Q: How does a small helical binder grip a surface where charged arginines sit beside a methionine, a tyrosine and exposed backbone? The target is a helix-turn-helix protein from Pseudomonadota, and the binder is a 90-residue minibinder.

Target: MLTGAQIRMARGYLNWSVARLEEASGVSATTIKRMEKSEGIPKTMSDKLVDIRRVFEGAGLEFTPENGHAAGVRPRLKPEASSE

Starting binder: SREAEEAMAALRAAFAELKKASPEEQLRLAREYEEELRRRFPGPAVQQAAIDLKNLIDNLVYQGLTDIEKFERGFMNQFLENVRDEEAAQ

Folding the sequences together gives this model.
């Protein structure tokens, strides 16, 4: 499940404002800001998190689980975005 | 604000040094920059940026990524976004 830190990191990589993520995901800017400030995003927001995750993955990012280190984000190496 | 401008300069200087550093040095520097920024600048936007800087560098190093420049611009824009939100809430 995505964390607020992962959302901030992903937006940073893409250089997206909150407004840009709102446009892409359909999740309101107010909700996105609340998610980004939370250390634990409520499970009642799980559908919205799926939408946000899908948007970031479609933009070429991959999320990594906690594995001795905090959960993170990286660009996907496959050329899916090149199909334009 | 003056403190936001000083913090922005400190963050830009931190990124400049981090781009030159090896991965092991990046981890050490990021911890030191987080501590310095938190000590110098009490504002919530800078406190968040300091934490996010360390988390970003940890992520880059542990994932084996070398493209810090791709994160820097968006990082700085997020910092400015948070500063503006804070000033609007006052």
């Amino acid at each position: 499940m995505l964390t607020g830190a992962q959302i901030r990191m992903a937006r940073g990589y893409l250089n997206w404002s909150v407004a840009r993520l709102e446009e892409a995901s359909g999740v309101s800017a107010t909700t996105i800001k609340r998610m980004e400030k939370s250390e634990g995003i409520p499970k009642t927001m799980s559908d919205k998190l799926v939408d946000i995750r899908r948007v970031f993955e479609g933009a070429g990012l991959e999320f990594t689980p906690e594995n001795g280190h905090a959960a993170g984000v990286r660009p996907r190496l496959k050329p899916e975005a090149s199909s334009e | 604000s003056r403190e936001a401008e000083e913090a922005m300069a400190a963050l830009r200087a931190a990124f400049a040094e981090l781009k030159k550093a090896s991965p092991e040095e990046q981890l050490r520097l990021a911890r030191e920059y987080e501590e310095e920024l938190r000590r110098r600048f009490p504002g919530p936007a800078v406190q968040q940026a300091a934490i996010d800087l360390k988390n970003l560098i940890d992520n880059l190093v542990y994932q084996g990524l070398t493209d810090i420049e791709k994160f820097e611009r968006g990082f700085m824009n997020q910092f400015l976004e948070n500063v503006r939100d804070e000033e609007a809430a006052q």

A: It has to repay the cost of stripping water from those groups with suitable partners. Each candidate carries replacements in the binder and is compared with the parent, the best design so far. All structures and changes in binding here are predictions, not measurements.

Q: Consider D52L, N55D and E81W. Binder D52 forms a salt bridge with target R8, N55 grazes target M9, and E81 pairs with target R11 and the V18 backbone. Does this raise, lower or preserve binding?

A: It lowers predicted binding sharply, and no reliable bound arrangement emerges. Trading both arginine-facing carboxylates for hydrophobic groups is a likely cause.

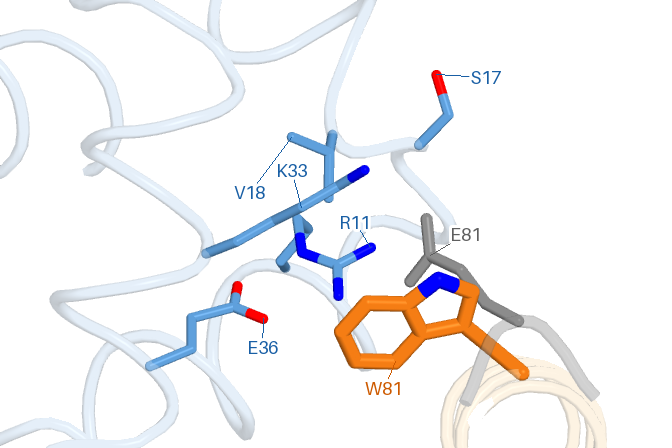
E81W is shown near target R11, V18 and K33, with the old side chain gray, the new one orange and target residues blue. In every panel, a dashed line is a polar contact in that particular model; the text counts only contacts that most of the models share.

Q: Binder Q48 rests against target R8, L56 grazes target M9, and K70 and F71 lie against target Y13. Would you expect Q48I, L56K, K70L and F71N to loosen the hold?

A: Yes, the predicted hold loosens greatly, and the binder cannot be placed with confidence. Added charge beside the methionine and altered packing around the tyrosine may both contribute.

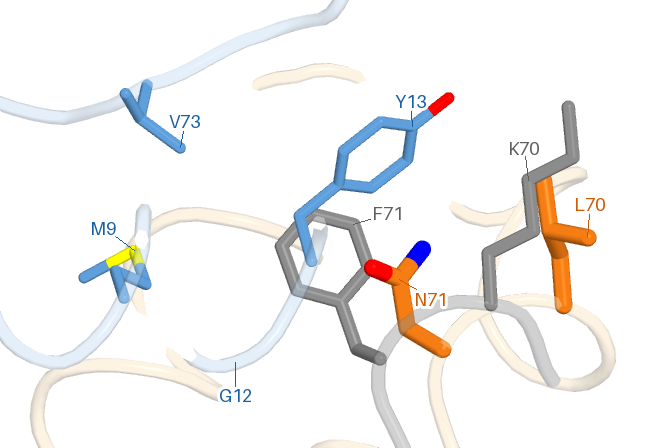
F71N and K70L are overlaid on the parent's pose near target M9 and Y13.

Q: N82, on binder helix 4, has no steady target contact. Would the binder bind better or worse after N82D?

A: Better, by prediction, so this becomes the parent. D82 forms a salt bridge with target R8, and binder N59 gains packing against target V73. The arginine apparently welcomes another carboxylate alongside binder D52.

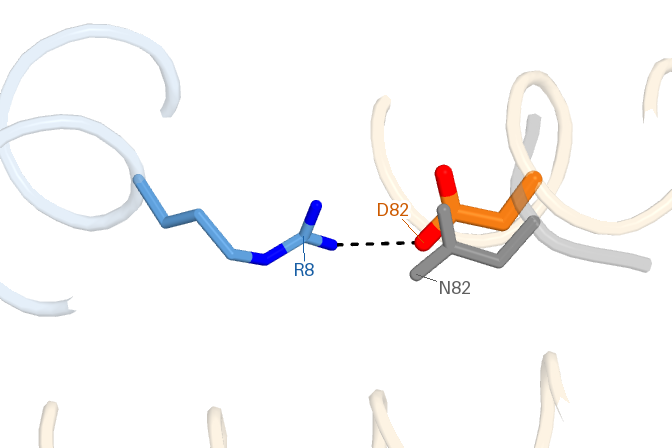
N82D is shown beside target R8.

Q: Consider L65I, N77R, E81D and D85E. The old residues respectively touch target R74 and P75, hydrogen-bond to N15, pair with R11 and pair with K33. What happens to binding?

A: Predicted binding falls. I65 and E85 keep their partners and R77 bonds to the target N15 backbone, but D81 loses all steady contact. Aspartate is probably too short to reach target R11.

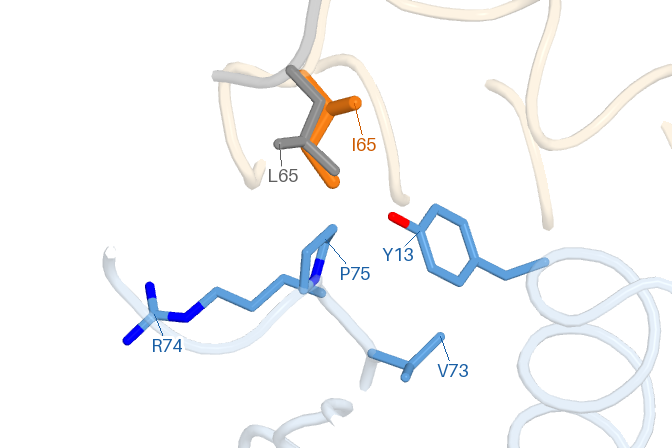
L65I is shown near target R74 and P75.

Q: Binder N59 hydrogen-bonds to the target V73 backbone and Q63 to target T64, while Y62 touches target H69 and L65 touches target R74 and P75. Would N59F, Y62R, Q63D and L65N loosen the hold?

A: Yes, the modelled hold is far weaker. F59 packs broadly, R62 adds hydrogen bonds and D63 pairs with target R74, but the V73 bond and position 65's packing vanish. Those losses seem to outweigh the additions.

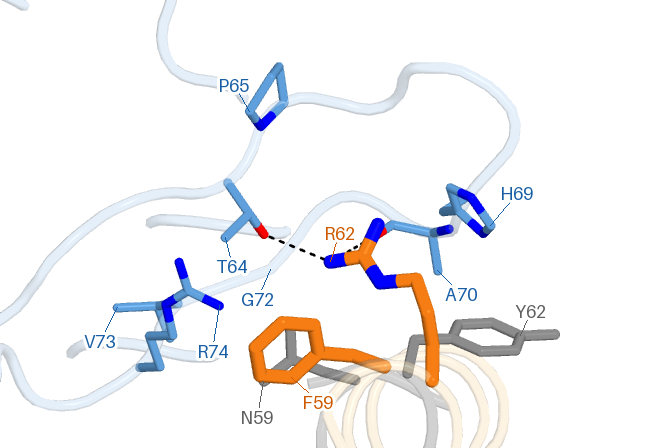
N59F and Y62R are shown near target T64, H69 and V73.

Q: Would binding be better or worse after Y33H, L56F, R73K and Q78M? Binder Y33 has no steady contact, L56 grazes target M9, R73 grazes target N15, and Q78 bonds to the target R8 backbone and touches R11.

A: Better in the prediction, and all four carry forward. F56 covers target R8, M9 and G12, while M78 lies along target R8 and R11. H33 and K73 gain no contacts. Improved nonpolar packing is plausible, since arginine has a hydrocarbon stem, but no replacement earns sole credit.

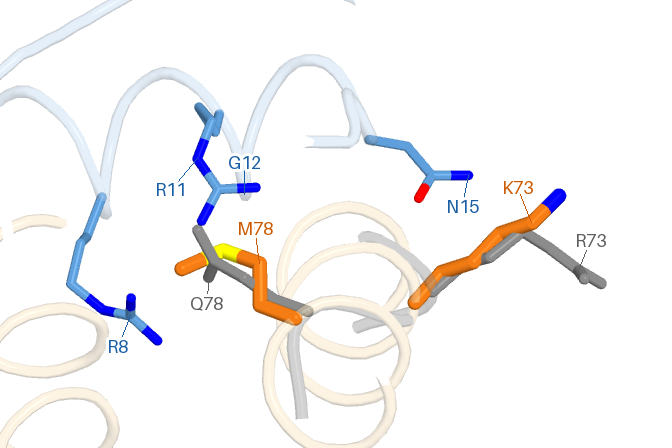
Q78M and R73K are shown near target R8, R11 and N15.

Q: Consider F56Y, N59H and D82N, which alter that new ring, the partner of the target V73 backbone and a salt bridge to target R8. Is binding raised, lowered or preserved?

A: Lowered greatly, as computed. H59 keeps the backbone bond, but Y56 only brushes target M9, N82 loses the bridge, and binder Q63 releases its bond to target T64. Weaker engagement of R8 probably contributes.

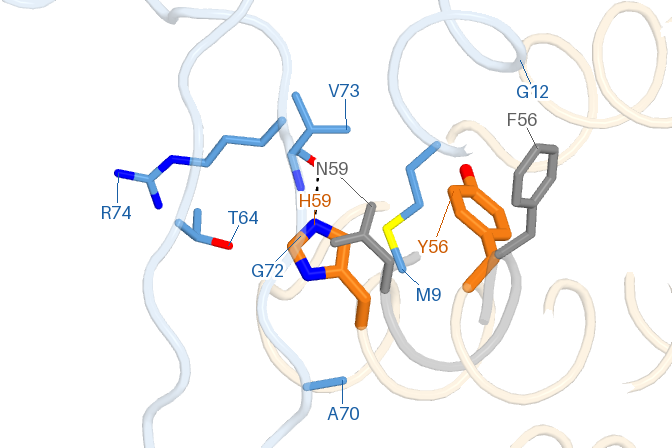
N59H and F56Y are shown near target M9, G12 and V73.

Q: Would you expect N59D, Y62W, F71Y and D82A to loosen the hold? The old residues meet target V73, H69, Y13 and R8, respectively.

A: Yes, it is predicted to loosen. D59 retains the backbone bond and W62 still touches target H69, but Y71 shifts to target G12, which binder F56 leaves. A82 cannot form the salt bridge, a likely cost given the isolated gain from aspartate there.

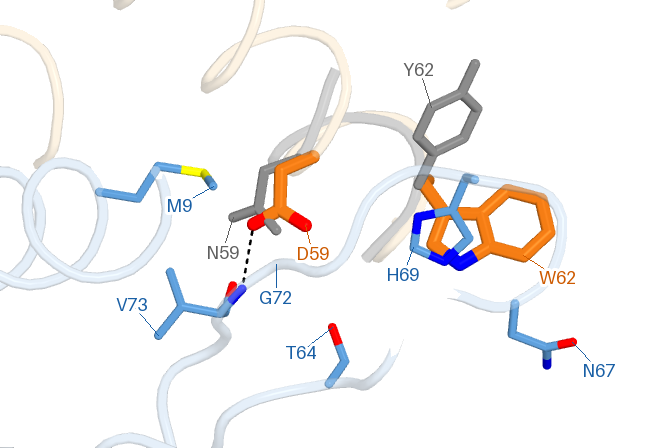
N59D and Y62W are shown near target M9, H69 and V73.

Q: Binder N77 hydrogen-bonds to target N15. Would binding be better or worse after N77K?

A: Neither; predicted binding is similar, and the parent stays. K77 lies against target N15 and S17, so the hydrogen bond appears replaceable by packing.

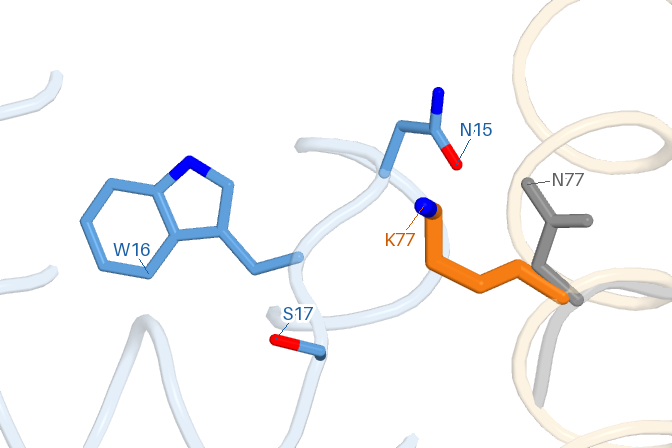
N77K is shown near target N15, W16 and S17.

Q: Consider F56Y, Y62M, K70R and M78R. Binder F56 and M78 pack around target R8, Y62 meets target H69, and K70 meets target Y13. How does binding respond?

A: It drops steeply in the prediction. M62 and R70 keep their partners. Y56 bonds to the target R8 backbone but packs less widely, and R78 brings positive charge close to target R11. Either could hurt, and this candidate cannot separate them.

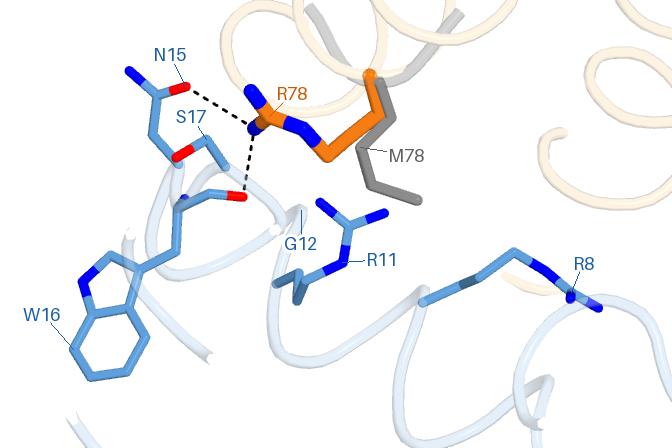
M78R is shown near target R8, R11 and G12.

Q: Binder N55 grazes target A5 and M9, N59 bonds to target V73, Q63 bonds to target T64 and R74, and F71 touches target Y13. Would N55Q, N59F, Q63L and F71W loosen the hold?

A: Yes, the computed hold is much looser. Q55 remains marginal and W71 packs more widely, but F59 and L63 cannot make the old hydrogen bonds. Covering polar target groups without partnering them is probably costly.

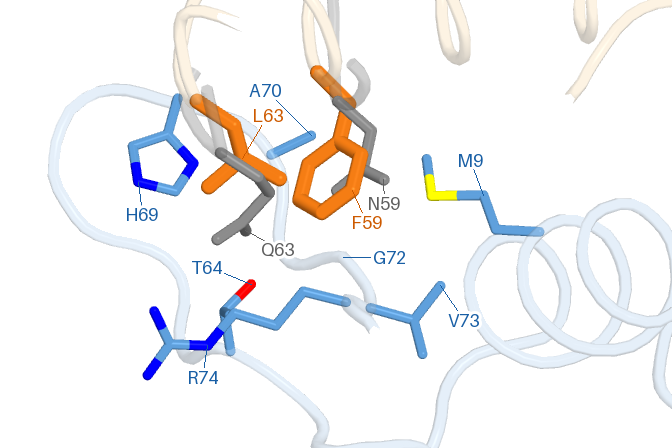
N59F and Q63L are shown near target T64, V73 and R74.

Q: A4 and L11, on binder helix 1, have no steady target contact, while F71 touches target Y13. Would binding be better or worse after A4P, L11I and F71V?

A: Better, as modelled, making this the parent. P4 and I11 remain off the interface and V71 only skims target Y13. Binder K70 gains a bond to the Y13 backbone, and E81 gains packing against target S17. A smaller side chain may let helix 4 settle, though the helix 1 replacements could also matter.

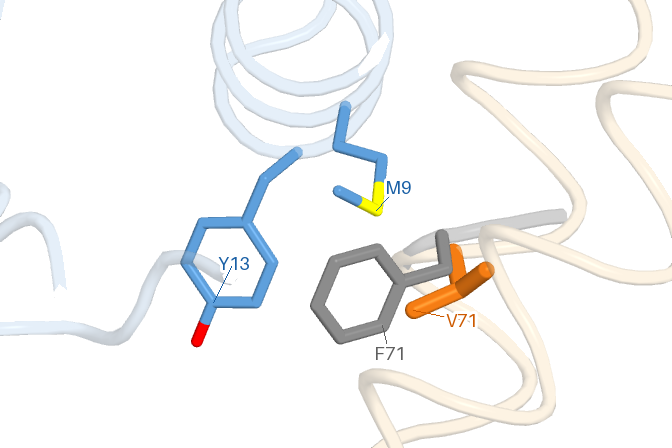
F71V is shown near target M9 and Y13.

Q: Consider N59Y, Y62F, L65F and G74S. The first three positions meet target V73, H69 and P75, and binder G74 grazes target G12 and N15. Does binding rise, fall or hold?

A: Predicted binding falls a long way. S74 bonds to the target G12 backbone and F65 touches target R74 and P75, but Y59 loses its backbone bond, F62 disengages, and binder Q63 loses its hydrogen bonds. Bulk at position 59 may disrupt this polar patch.

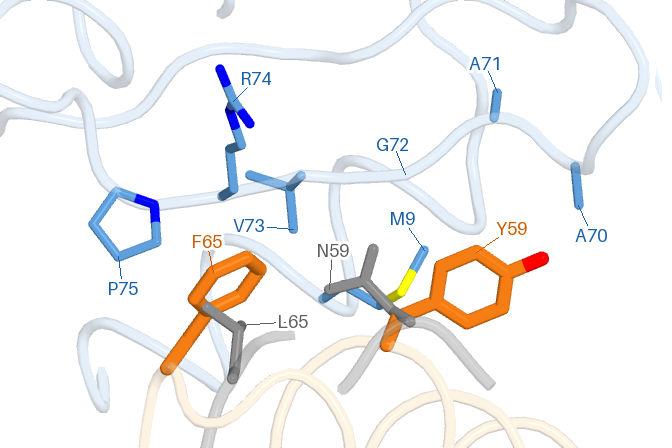
N59Y and L65F are shown near target M9, V73, R74 and P75.

Q: Would you expect Y62T alone, removing the ring against target H69, to loosen the hold?

A: No, the predicted hold is about unchanged, and the parent stays. T62 still touches target H69, although binder K70 loses its backbone bond. The ring appears dispensable.

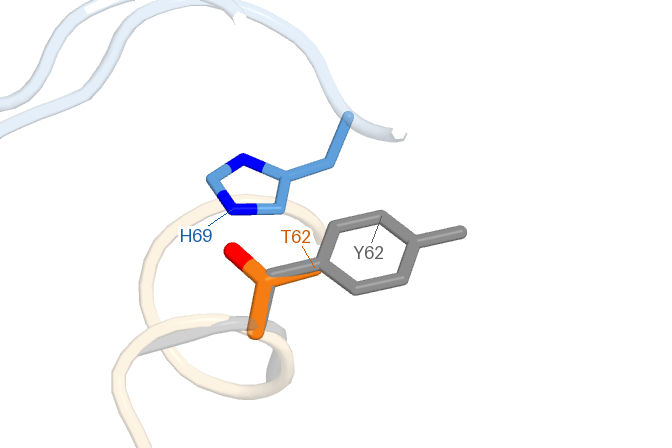
Y62T is shown beside target H69.

Q: Binder F56 covers target R8, M9 and G12, K73 grazes target N15, and M78 lies along target R8 and R11. Better or worse after F56L, K73Q and M78R?

A: Worse, the prediction suggests. L56 only brushes target M9, Q73 stays marginal, and R78 bonds to the target R8 backbone while nearing its positive charge. Binder K70 also leaves target Y13. Lost ring packing is a plausible cause.

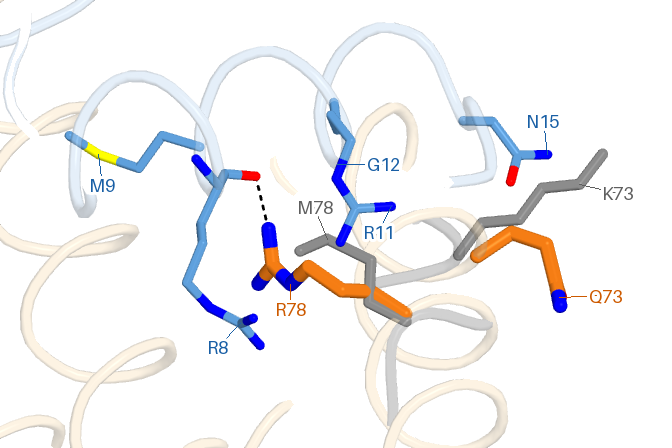
M78R and K73Q are shown near target R8, R11 and N15.

Q: Consider Q63E, where the glutamine hydrogen-bonds to target T64 and R74. Does it raise, lower or preserve binding?

A: It preserves predicted binding and is not carried forward. E63 keeps the bond to target T64 and forms a salt bridge with R74. The cost of desolvating a charge may cancel the attraction.

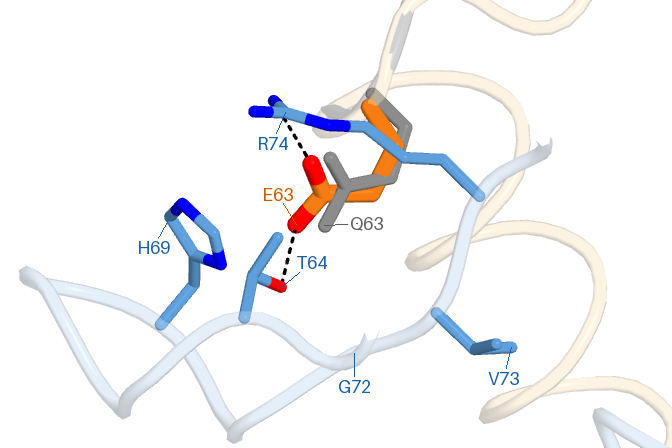
Q63E is shown near target T64 and R74.

Q: Would M78R by itself loosen the hold, given that the methionine lies along target R8 and R11?

A: No, the modelled hold is similar, and the parent stays. R78 approaches the charge of target R11, but hydrogen bonds to target N15 and the W16 backbone may compensate. The earlier losses involving M78R therefore probably depend on its companions, with position 56 the common suspect.

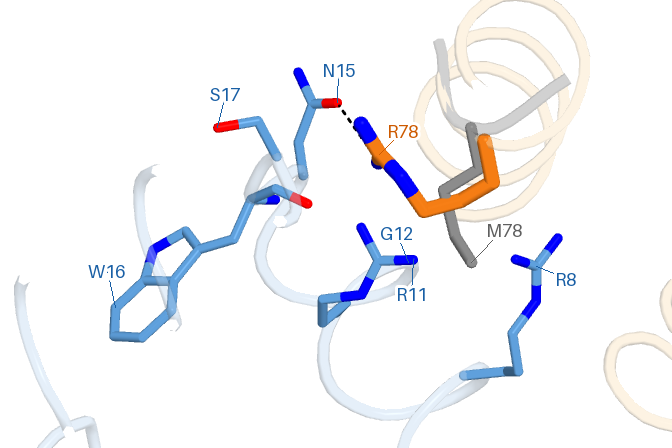
M78R is shown near target R11, N15 and W16.

Q: Binder N59 and Q63 bond to the target's strands, L65 touches target P75, and D85 pairs with target K33. Would binding be better or worse after N59V, Q63Y, L65E and D85F?

A: Worse, by prediction. V59 touches target G72, Y63 touches target T64 and R74, and F85 touches target K33, all without the former polar bonds. E65 leaves target P75. Packing alone seems a poor substitute for those bonds.

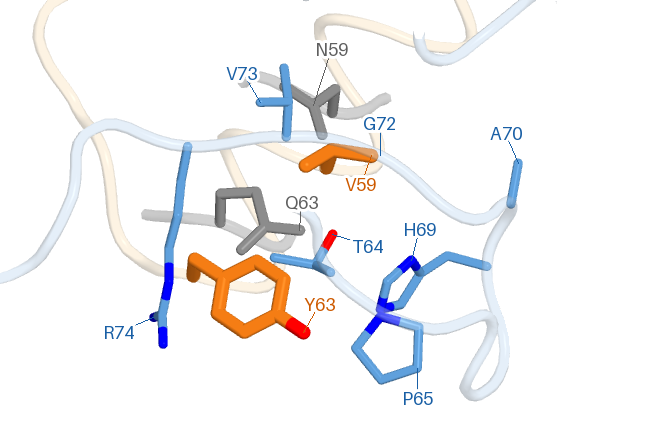
Q63Y and N59V are shown near target T64, G72, V73 and R74.

Q: Consider D52M, N77V and E81D. Binder D52 and E81 pair with target R8 and R11, and N77 bonds to target N15. What does this do to binding?

A: It lowers predicted binding greatly. M52 touches target R8 without a salt bridge, V77 makes only glancing contacts, and D81 retains only target S17. Binder F56 and M78 also lose some arginine packing. The lost charge pairing probably matters most.

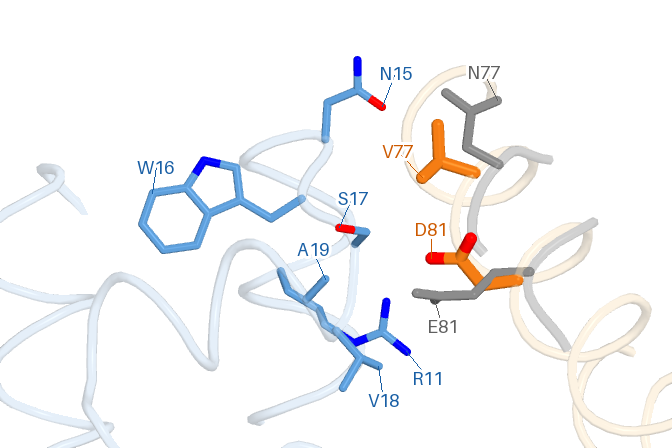
E81D and N77V are shown near target R11, N15, S17 and V18.

Q: Which design comes out best overall?

A: The one combining N82D, then Y33H, L56F, R73K and Q78M, then A4P, L11I and F71V. It is predicted to bind far better than the start, with a confidently modelled interface.

Final binder: SREPEEAMAAIRAAFAELKKASPEEQLRLAREHEEELRRRFPGPAVQQAAIDLKNFIDNLVYQGLTDIEKVEKGFMNMFLEDVRDEEAAQ

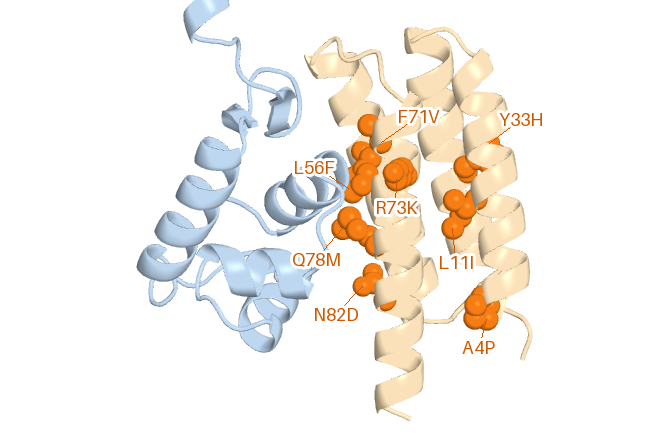
The final complex shows the target in pale blue and the binder in pale orange, with side chains that differ from the start as orange spheres.

Q: What does this target want from a binder?

A: The predictions favor acidic side chains on binder helices 3 and 4: D52 and D82 for target R8, D85 for target K33, and a glutamate at 81, long enough to reach target R11. Of these, only D82 has its benefit isolated. They also favor phenylalanine at 56 over target R8, M9 and G12, a compact hydrogen-bonding asparagine at 59 for the target V73 backbone, glutamine or glutamate at 63 for target T64 and R74, and a nonpolar residue at 65 against target P75. Binder K70, beside a small V71, engages target Y13, while binder positions 62, 77 and 78 tolerate some variety.

The predictions disfavor candidates that remove or shorten the acids, put tyrosine or leucine in place of F56, or trade the hydrogen bonds at 59 and 63 for hydrophobic bulk, though that evidence comes from combined replacements.